# Antibody variants against a BolA family transcriptional regulator

The surface covered on this BolA family transcriptional regulator had two neighbouring parts: a group of β-strands rich in arginine and glutamate, and a helical patch bearing proline, leucine, histidine and tyrosine. The binder was an antibody Fv.

Target sequence: MSKTGEKRQGDPGADPGAELRRRLEAALRPCRLEVLDEGHLHLGHAAAGRGHYRVRIVAEAFRGLPPLERHRRVYAAAGDLLPGRIHALAVEARSPEEA

Starting Fv: VH: QVQLVQSGAEVKKPGSSVKVSCKASGGGFKDYKMHWVRQAPGQGLEWMGEIFAGLDTTDYNQRFKGRVTITADESTSTAYMELSSLRSEDTAVYYCARDPDGSQISVFPIWGQGTLVTVSS VL: DIVMTQTPLSLSVTPGQPASISCRSSQSLLDDFGFTKLHWYLQKPGQSPQLLIYEVSKRFSGVPDRFSGSGSGTDFTLKISRVEAEDVGVYYCMQSLIFPYTFGQGTKLEIK

Folding the sequences together gives this model.
């Protein structure tokens, strides 16, 4: 067991939810962020690697942006996690004055 | 103002499929989610799924076990819901509903007029 | 799935009198940000549902101020301070916290 084999930010194979959180924090600098694994709510039997996530995020970067552009920014931050490790991503994106 | 106009009533046999259309007017079709909700006679409301046409993403209520397919055609501002392997229990009014802020809270202030689908042998 | 339970299922009210409808969820509808994903719709006879209240207490545009919502966690209430004839119909609560989104069974409001 190697704690010295530390995980790198951007390792999508270890925990897609944790990696998604890290990417969103880096790209959008949210003041509030929730990443929820909804995989168990969509399946009778989950397979390894399938991911249904919900992101709730408040960030200054969303100020003045229409909903589609906010979703695009979240999807862009998720990058290659979608569609690989994340099968579906539900997004709620607000600016601070909307929170 | 966005208005949602749905296709007309249909009578179907068990085992067949139905495809209900929902045409949006007033612009912004790709910028908002479209949801589908059904209501069996004398019963409550049941959410079936959603599509975000601008991102070409969908999500479904798993109770339908892959029998529902939701699509959109941006060129005609029309969303579609197809339900396959119909059963008598699928007799219902099917509504489309618009989430005008599809990124935020998933509420439905705008609804189509409903489409009655009757499944009978 | 989150189960939404409404009481009463039927309510008969004299015009001008108040009405109160309860909705309970099988789990908290509060997200990590303090928003509560509980909404109210009215379906008038022969019509599609219409949004009344979102996020517990926020009235949708054009909804009269005689409608108010309150509650937290798992217990929510819709109140009509003075019922009018146009308020007849079936009231539904809905949660949008997690998929699948779910509705209560409905509360039928009638004028006596």
């Amino acid at each position: 067991m190697s704690k010295t084999g530390e995980k790198r930010q951007g390792d999508p194979g270890a925990d897609p939810g944790a990696e998604l959180r890290r990417r969103l924090e880096a790209a959008l600098r949210p003041c509030r962020l929730e990443v929820l694994d909804e995989g168990h709510l969509h399946l009778g039997h989950a397979a390894a690697g399938r991911g249904h996530y919900r992101v709730r995020i408040v960030a200054e970067a969303f100020r003045g942006l229409p909903p589609l552009e906010r979703h695009r920014r979240v999807y862009a931050a998720a990058g290659d996690l979608l569609p690989g490790r994340i099968h579906a991503l539900a997004v709620e994106a607000r600016s601070p004055e909307e929170a | 103002q966005v208005q949602l106009v749905q296709s007309g009533a249909e009578v179907k046999k068990p085992g067949s499929s139905v495809k209900v259309s929902c045409k949006a007017s007033g612009g912004g079709f790709k910028d908002y989610k479209m949801h589908w909700v059904r209501q069996a006679p004398g019963q409550g409301l049941e959410w079936m799924g959603e599509i975000f046409a601008g991102l070409d993403t969908t999500d479904y209520n798993q109770r339908f076990k892959g029998r529902v397919t939701i699509t959109a055609d941006e060129s005609t501002s029309t969303a579609y819901m197809e339900l396959s392997s119909l059963r008598s229990e699928d007799t219902a009014v099917y509504y489309c509903a618009r989430d005008p802020d599809g990124s935020q809270i998933s509420v439905f202030p705008i609804w189509g007029q409903g489409t009655l689908v009757t499944v009978s042998s | 799935d989150i189960v939404m339970t409404q009481t009463p299922l039927s309510l008969s009210v004299t015009p001008g009198q108040p009405a109160s409808i309860s909705c309970r969820s099988s789990q908290s509808l509060l997200d990590d940000f303090g928003f509560t994903k509980l909404h109210w719709y009215l379906q008038k006879p022969g019509q599609s549902p219409q949004l009344l209240i979102y996020e517990v207490s926020k009235r949708f545009s054009g909804v009269p101020d005689r409608f108010s919502g309150s509650g937290s966690g798992t217990d929510f209430t819709l109140k009509i301070s003075r019922v009018e004839a146009e308020d007849v119909g079936v009231y539904y609560c809905m949660q949008s916290l997690i998929f699948p989104y779910t509705f209560g069974q409905g509360t039928k409001l009638e004028i006596k």

Nothing was measured in a lab: structures were predicted, and each effect was judged by a computed score. Binder residues carry H: for the heavy chain or L: for the light chain, while target residues have no prefix. Numbering is sequential along each chain. Each round was built on and compared with the template, meaning the best design up to that point.

## The heavy-chain loops

Round 1 put histidine in place of H:Lys33 in CDR-H1 and lysine in place of H:Gly102 in CDR-H3, and the variant was inferior by the score. Neither it nor the starting Fv could be placed reliably on the target, so contacts offered no explanation. The start remained the template.

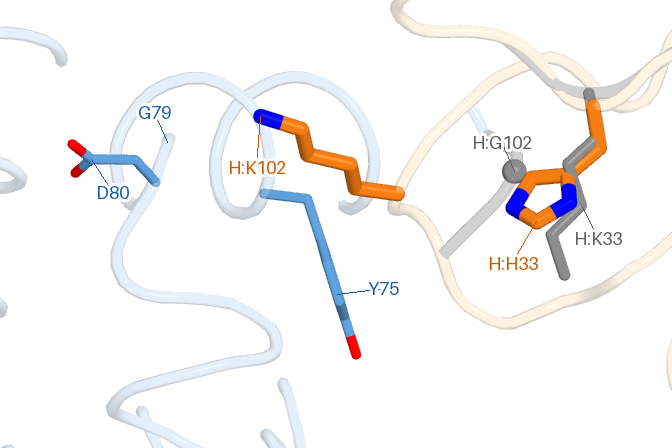
Histidine in place of H:Lys33 and lysine in place of H:Gly102 near Tyr75, Gly79 and Asp80, with the old binder laid onto the new pose (old side chains gray, new ones orange, target residues blue). Each close-up shows one of several predicted models, with close polar atoms joined by dashes; the text goes by what most predictions agree on, which may be fewer bonds.

Round 2 combined serine in place of H:Lys30 in CDR-H1 with tyrosine in place of H:Gln104 in CDR-H3. The modelled interaction got stronger, and both mutations entered the template. The Fv now took a defined position, with H:Tyr104 lying against Glu92, Ala93, Arg94 and Glu98, and H:Ser30 grazing Leu68. A broad ring can rest on the aliphatic stems of charged side chains, and losing a lysine may have helped near an arginine-rich target, but neither mutation could be credited alone.

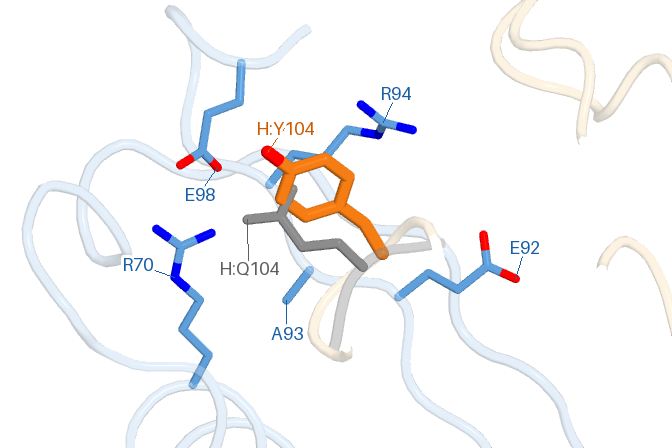
Tyrosine in place of H:Gln104, with Arg70, Glu92, Ala93, Arg94 and Glu98.

In round 3, tryptophan in place of H:Phe52 in CDR-H2 was predicted to weaken binding greatly. The phenylalanine had nestled against Pro67, Leu68 and His71 on the helical patch, whereas the variant had no dependable pose. The larger indole probably did not fit that space, and phenylalanine was kept.

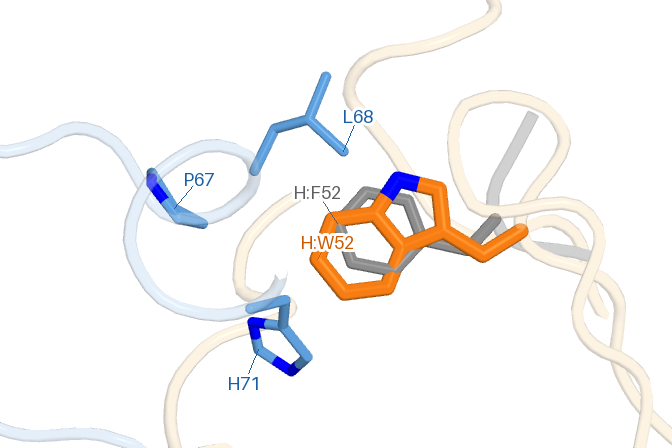
Tryptophan in place of H:Phe52, with Pro67, Leu68 and His71.

## The strands and their margins

Round 4 tried isoleucine in place of L:Phe33 in CDR-L1, which was superior by the score and became the template. Both residues made a backbone hydrogen bond to Arg32 and lay against Arg32, Leu33, Glu34 and Arg56, though isoleucine no longer reached Ile57 or Val58. Nearby, L:Asp32 gained a backbone hydrogen bond to Glu34 and L:Phe35 met Val58, while L:Asp31 came close to the like-charged Glu34. The smaller hydrophobic side chain may have let the loop settle more closely along the strand.

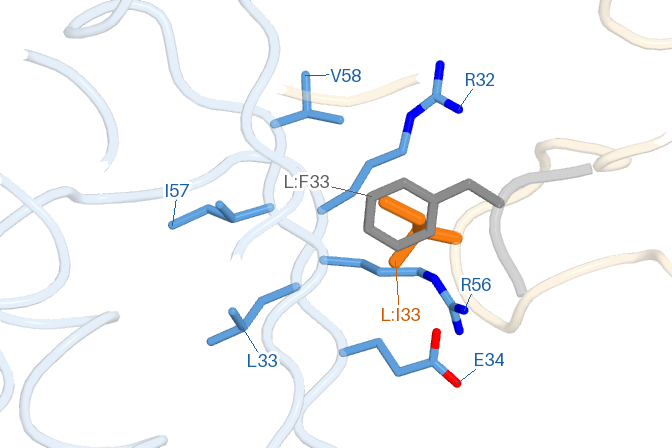
Isoleucine in place of L:Phe33, with Arg32, Leu33, Glu34, Arg56, Ile57 and Val58.

With asparagine in place of H:Tyr104 in round 5, the modelled interaction got weaker. The ring's packing across Glu92, Ala93, Arg94 and Glu98 gave way to glancing contacts with Pro67, His71, Val91 and Glu92, although H:Ile105 picked up Arg94. Asparagine was perhaps too short to cover this surface. Tyrosine stayed.

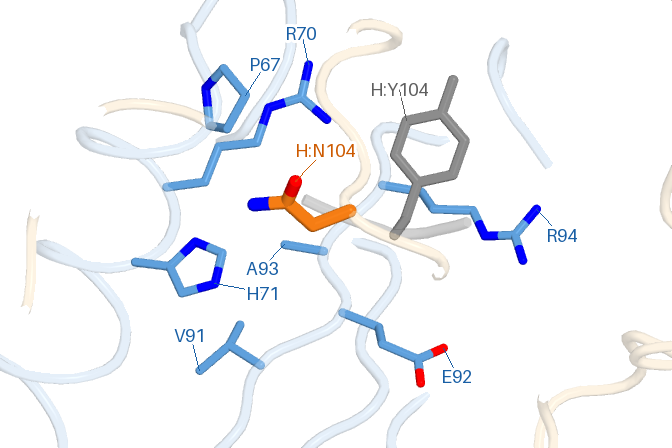
Asparagine in place of H:Tyr104, with target residues including Pro67, His71, Val91, Glu92 and Arg94.

Glutamine in place of L:Ile98 in CDR-L3, the mutation of round 6, was predicted to strengthen binding and was carried forward. Isoleucine had only brushed Glu38 and Leu41, and glutamine brushed Leu41 alone. These contacts explained little, though a polar amide may suit a partly exposed rim better than a hydrocarbon does.

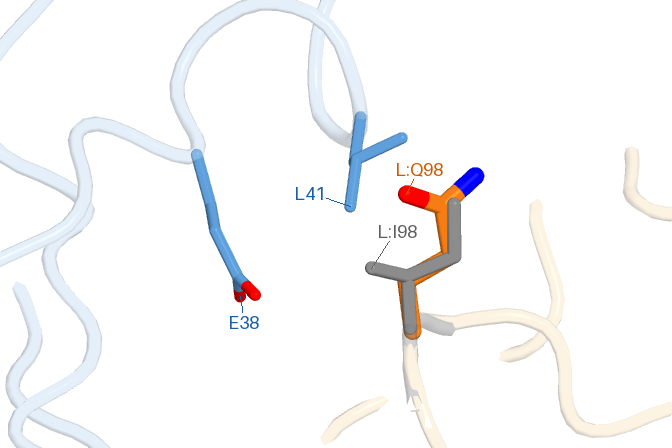
Glutamine in place of L:Ile98, with Glu38 and Leu41.

## Around the helices

Round 7 placed isoleucine in place of H:Lys33 in CDR-H1, and the result was inferior by the score. Neither side chain held a consistent contact with the target, so the cause was unclear. The lysine, which was retained, might have mattered indirectly through loop shape or charge.

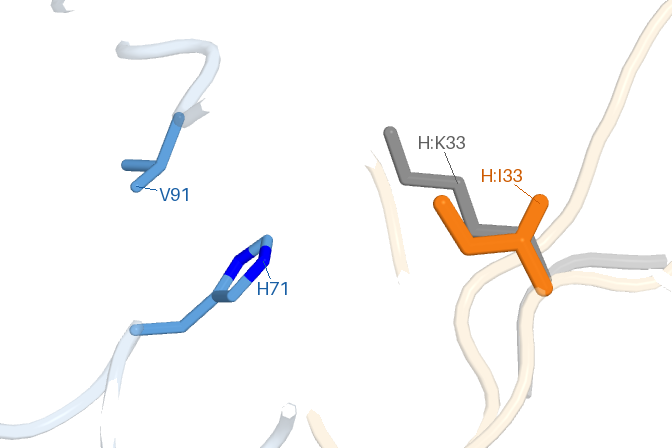
Isoleucine in place of H:Lys33, with His71 and Val91.

Round 8 paired arginine in place of H:Asp31 in CDR-H1 with leucine in place of L:Gln98 in CDR-L3. The modelled interaction got much weaker, and neither was kept. The aspartate had hydrogen-bonded to the backbone of Leu68 and the glutamine had skimmed Leu41, but the variant could not be positioned with confidence. A carboxylate suits the exposed backbone amides at the start of a helix, a role arginine cannot fill. That was a plausible cause, although the leucine may have contributed.

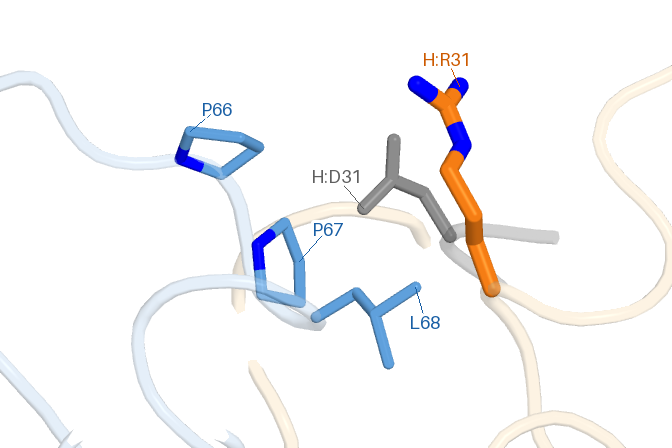
Arginine in place of H:Asp31, with Pro66, Pro67 and Leu68.

In round 9, methionine in place of H:Leu55 in CDR-H2 left predicted binding about the same. Each side chain rested on Leu68, His71 and Tyr75, suggesting that this patch accepted either medium-sized hydrophobic residue. The template kept leucine.

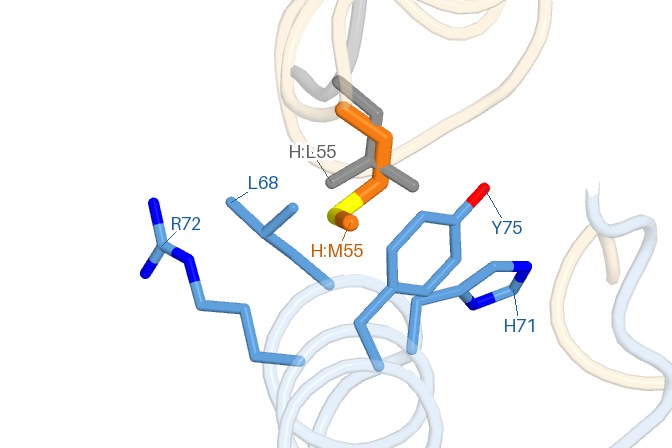
Methionine in place of H:Leu55, with Leu68, His71, Arg72 and Tyr75.

Tyrosine in place of L:Phe99 in CDR-L3 was roughly level by the score in round 10 and was not adopted. Phenylalanine had made faint contact with Glu38, Leu41, His42 and Arg54, and tyrosine did so with all but His42. The added hydroxyl apparently found no useful partner at this loose edge.

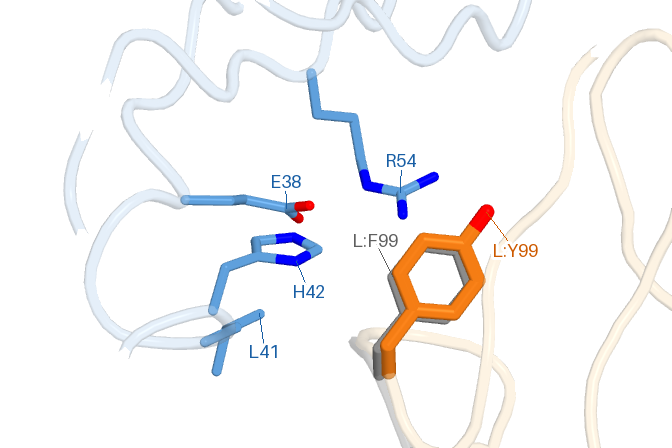
Tyrosine in place of L:Phe99, with Glu38, Leu41, His42 and Arg54.

## CDR-L1, CDR-H3 and the charged strands

Round 11 introduced glycine in place of L:Asp32 in CDR-L1, which was predicted to strengthen binding and joined the template. The aspartate had made a backbone hydrogen bond to Glu34, but had also pressed against it, bringing two negative charges together. Glycine preserved the hydrogen bond without the side chain. Relief of repulsion was the likely benefit, possibly helped by a freer backbone.

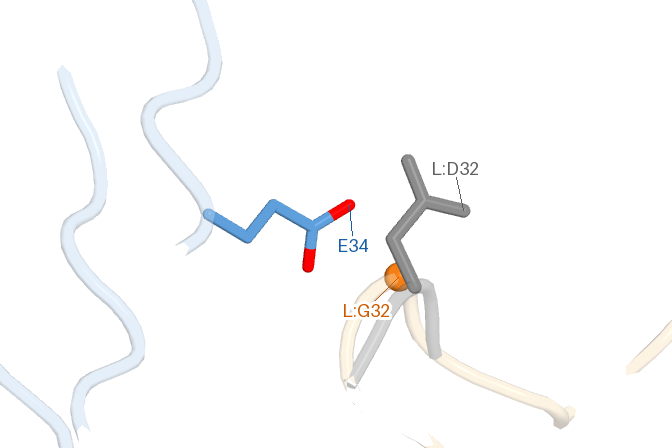
Glycine in place of L:Asp32, with Glu34.

With glycine in place of H:Pro100 in CDR-H3, round 12 left the modelled interaction essentially unchanged. Neither residue engaged the target steadily, and a new contact between L:Phe99 and His42 brought no net gain. Proline stayed, though its rigidity seemed dispensable.

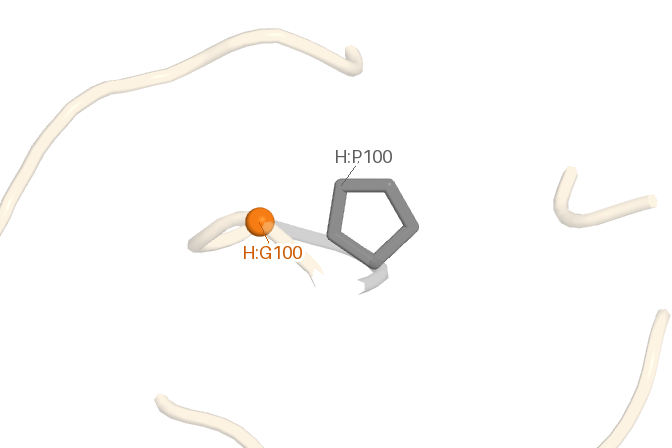
Glycine in place of H:Pro100, with no target residue near enough to draw.

Round 13 tested asparagine in place of H:Ser106, also in CDR-H3, and the two were comparable by the score. Serine had no lasting contact, and asparagine only just reached Glu92, presumably too lightly to matter. Serine was retained.

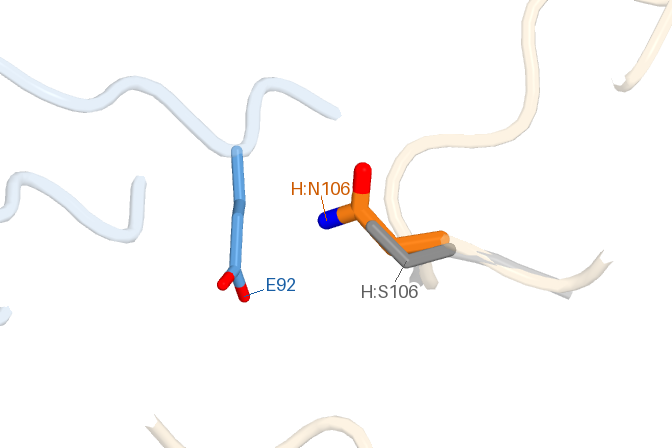
Asparagine in place of H:Ser106, with Glu92.

In round 14, glutamine in place of L:Ile33 was predicted to weaken binding. It kept the backbone hydrogen bond to Arg32 and the packing on Arg32 and Arg56, and added a hydrogen bond to the backbone of Arg56, but lost Leu33 and Glu34. The new bond apparently did not repay the lost packing and the cost of taking an amide out of water. Isoleucine remained.

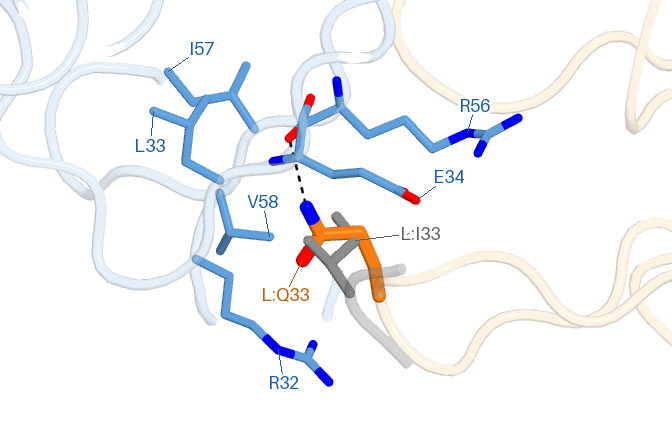
Glutamine in place of L:Ile33, with Arg32, Leu33, Glu34, Arg56, Ile57 and Val58.

Round 15 brought together glycine in place of H:Pro100 and glutamine in place of H:Tyr104. Predicted binding hardly moved, and the template stood. Glutamine held none of the tyrosine's contacts steadily, while glycine grazed Pro67. Elsewhere, H:Asp31 gained packing and a backbone-to-backbone hydrogen bond with Leu68, and H:Ile105 settled on Glu92. These gains may have offset the missing ring, so tyrosine was not indispensable, at least alongside the glycine.

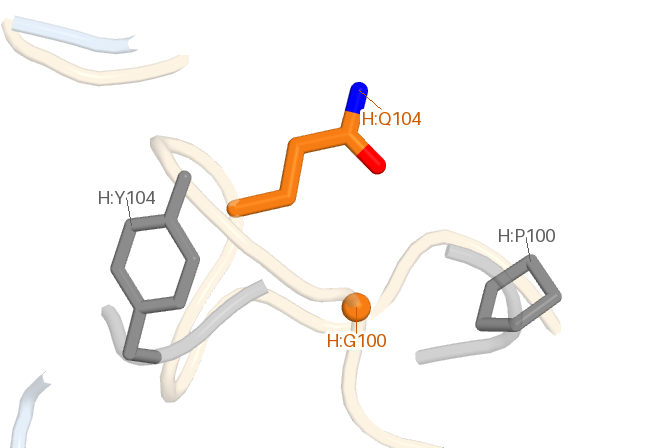
Glutamine in place of H:Tyr104 and glycine in place of H:Pro100, with the old binder laid onto the new pose and no target residue near enough to draw.

Round 16 put tryptophan in place of L:Ile33, and the variant was far inferior by the score. Where isoleucine had hydrogen-bonded through its backbone and fitted among Arg32, Leu33, Glu34 and Arg56, tryptophan yielded no trustworthy pose and was dropped. Since phenylalanine had also ranked below isoleucine, bulky aromatics probably crowded this site.

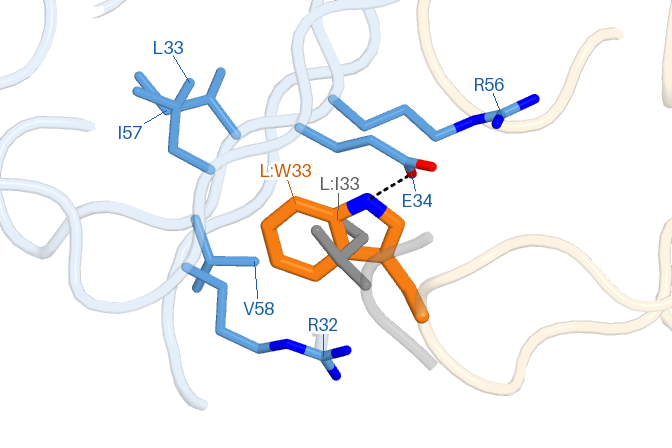
Tryptophan in place of L:Ile33, with Arg32, Leu33, Glu34, Arg56, Ile57 and Val58.

Histidine in place of H:Tyr104, in round 17, made no clear difference to the modelled interaction. It still lay on Ala93, Arg94 and Glu98, losing Glu92 but hydrogen-bonding to Arg94. H:Asp31 took over the Pro67 contact from H:Tyr32 and gained a hydrogen bond to the backbone of Leu68. The smaller ring seemed an adequate substitute, but the template kept tyrosine.

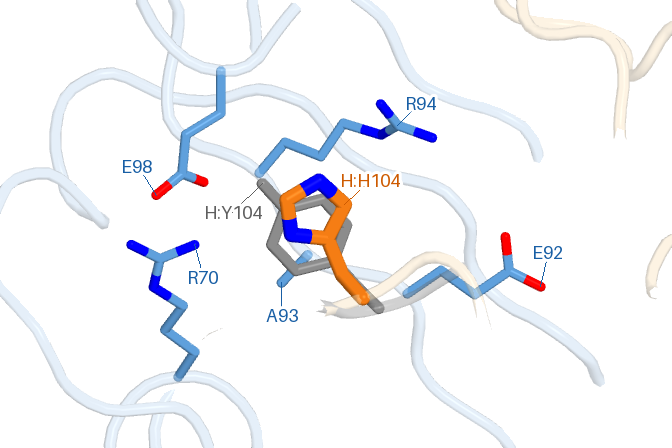
Histidine in place of H:Tyr104, with Arg70, Glu92, Ala93, Arg94 and Glu98.

## The whole interface

The best design was the template from round 11, carrying H:Ser30, H:Tyr104, L:Gly32, L:Ile33 and L:Gln98. It was far superior to the start by the score, and its interface was predicted with confidence.

Final Fv: VH: QVQLVQSGAEVKKPGSSVKVSCKASGGGFSDYKMHWVRQAPGQGLEWMGEIFAGLDTTDYNQRFKGRVTITADESTSTAYMELSSLRSEDTAVYYCARDPDGSYISVFPIWGQGTLVTVSS VL: DIVMTQTPLSLSVTPGQPASISCRSSQSLLDGIGFTKLHWYLQKPGQSPQLLIYEVSKRFSGVPDRFSGSGSGTDFTLKISRVEAEDVGVYYCMQSLQFPYTFGQGTKLEIK

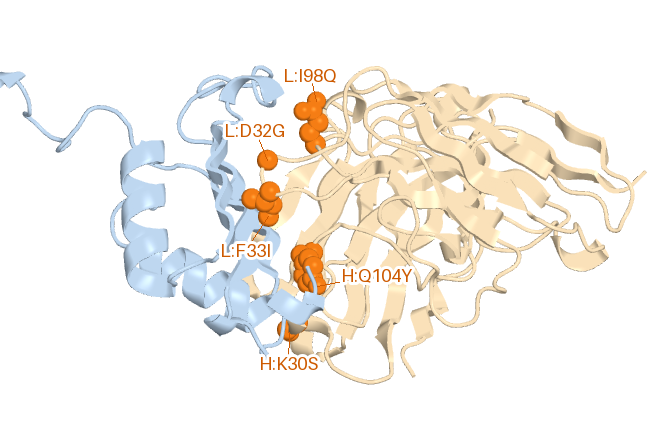
The final complex, with the target pale blue, the binder pale orange and side chains that differ from the start as orange spheres.

Along the strands, the predictions favored a CDR-L1 that hydrogen-bonded through its backbone to Arg32 and Glu34, with glycine rather than aspartate at L:32 and a compact hydrophobic side chain at L:33. Salt bridges linked L:Asp31 to Arg56, L:Lys37 to Glu92 and L:Glu55 to Arg94, though these positions were never varied and the first two also sat near like charges. At H:104, tyrosine or histidine covered the surface around Arg94, and glutamine kept pace when paired with H:Gly100.

On the helical patch, the predictions favored phenylalanine at H:52 and leucine or methionine at H:55. They also preferred glutamine to isoleucine at L:98, and lysine at H:33 despite its lack of steady contact. The substitutions tried at L:99, H:100 and H:106 mattered little.

The changes to avoid, by these predictions, were above all tryptophan at H:52 or L:33 and the pairing of H:Arg31 with L:Leu98, followed by phenylalanine or glutamine at L:33, asparagine at H:104 and isoleucine at H:33.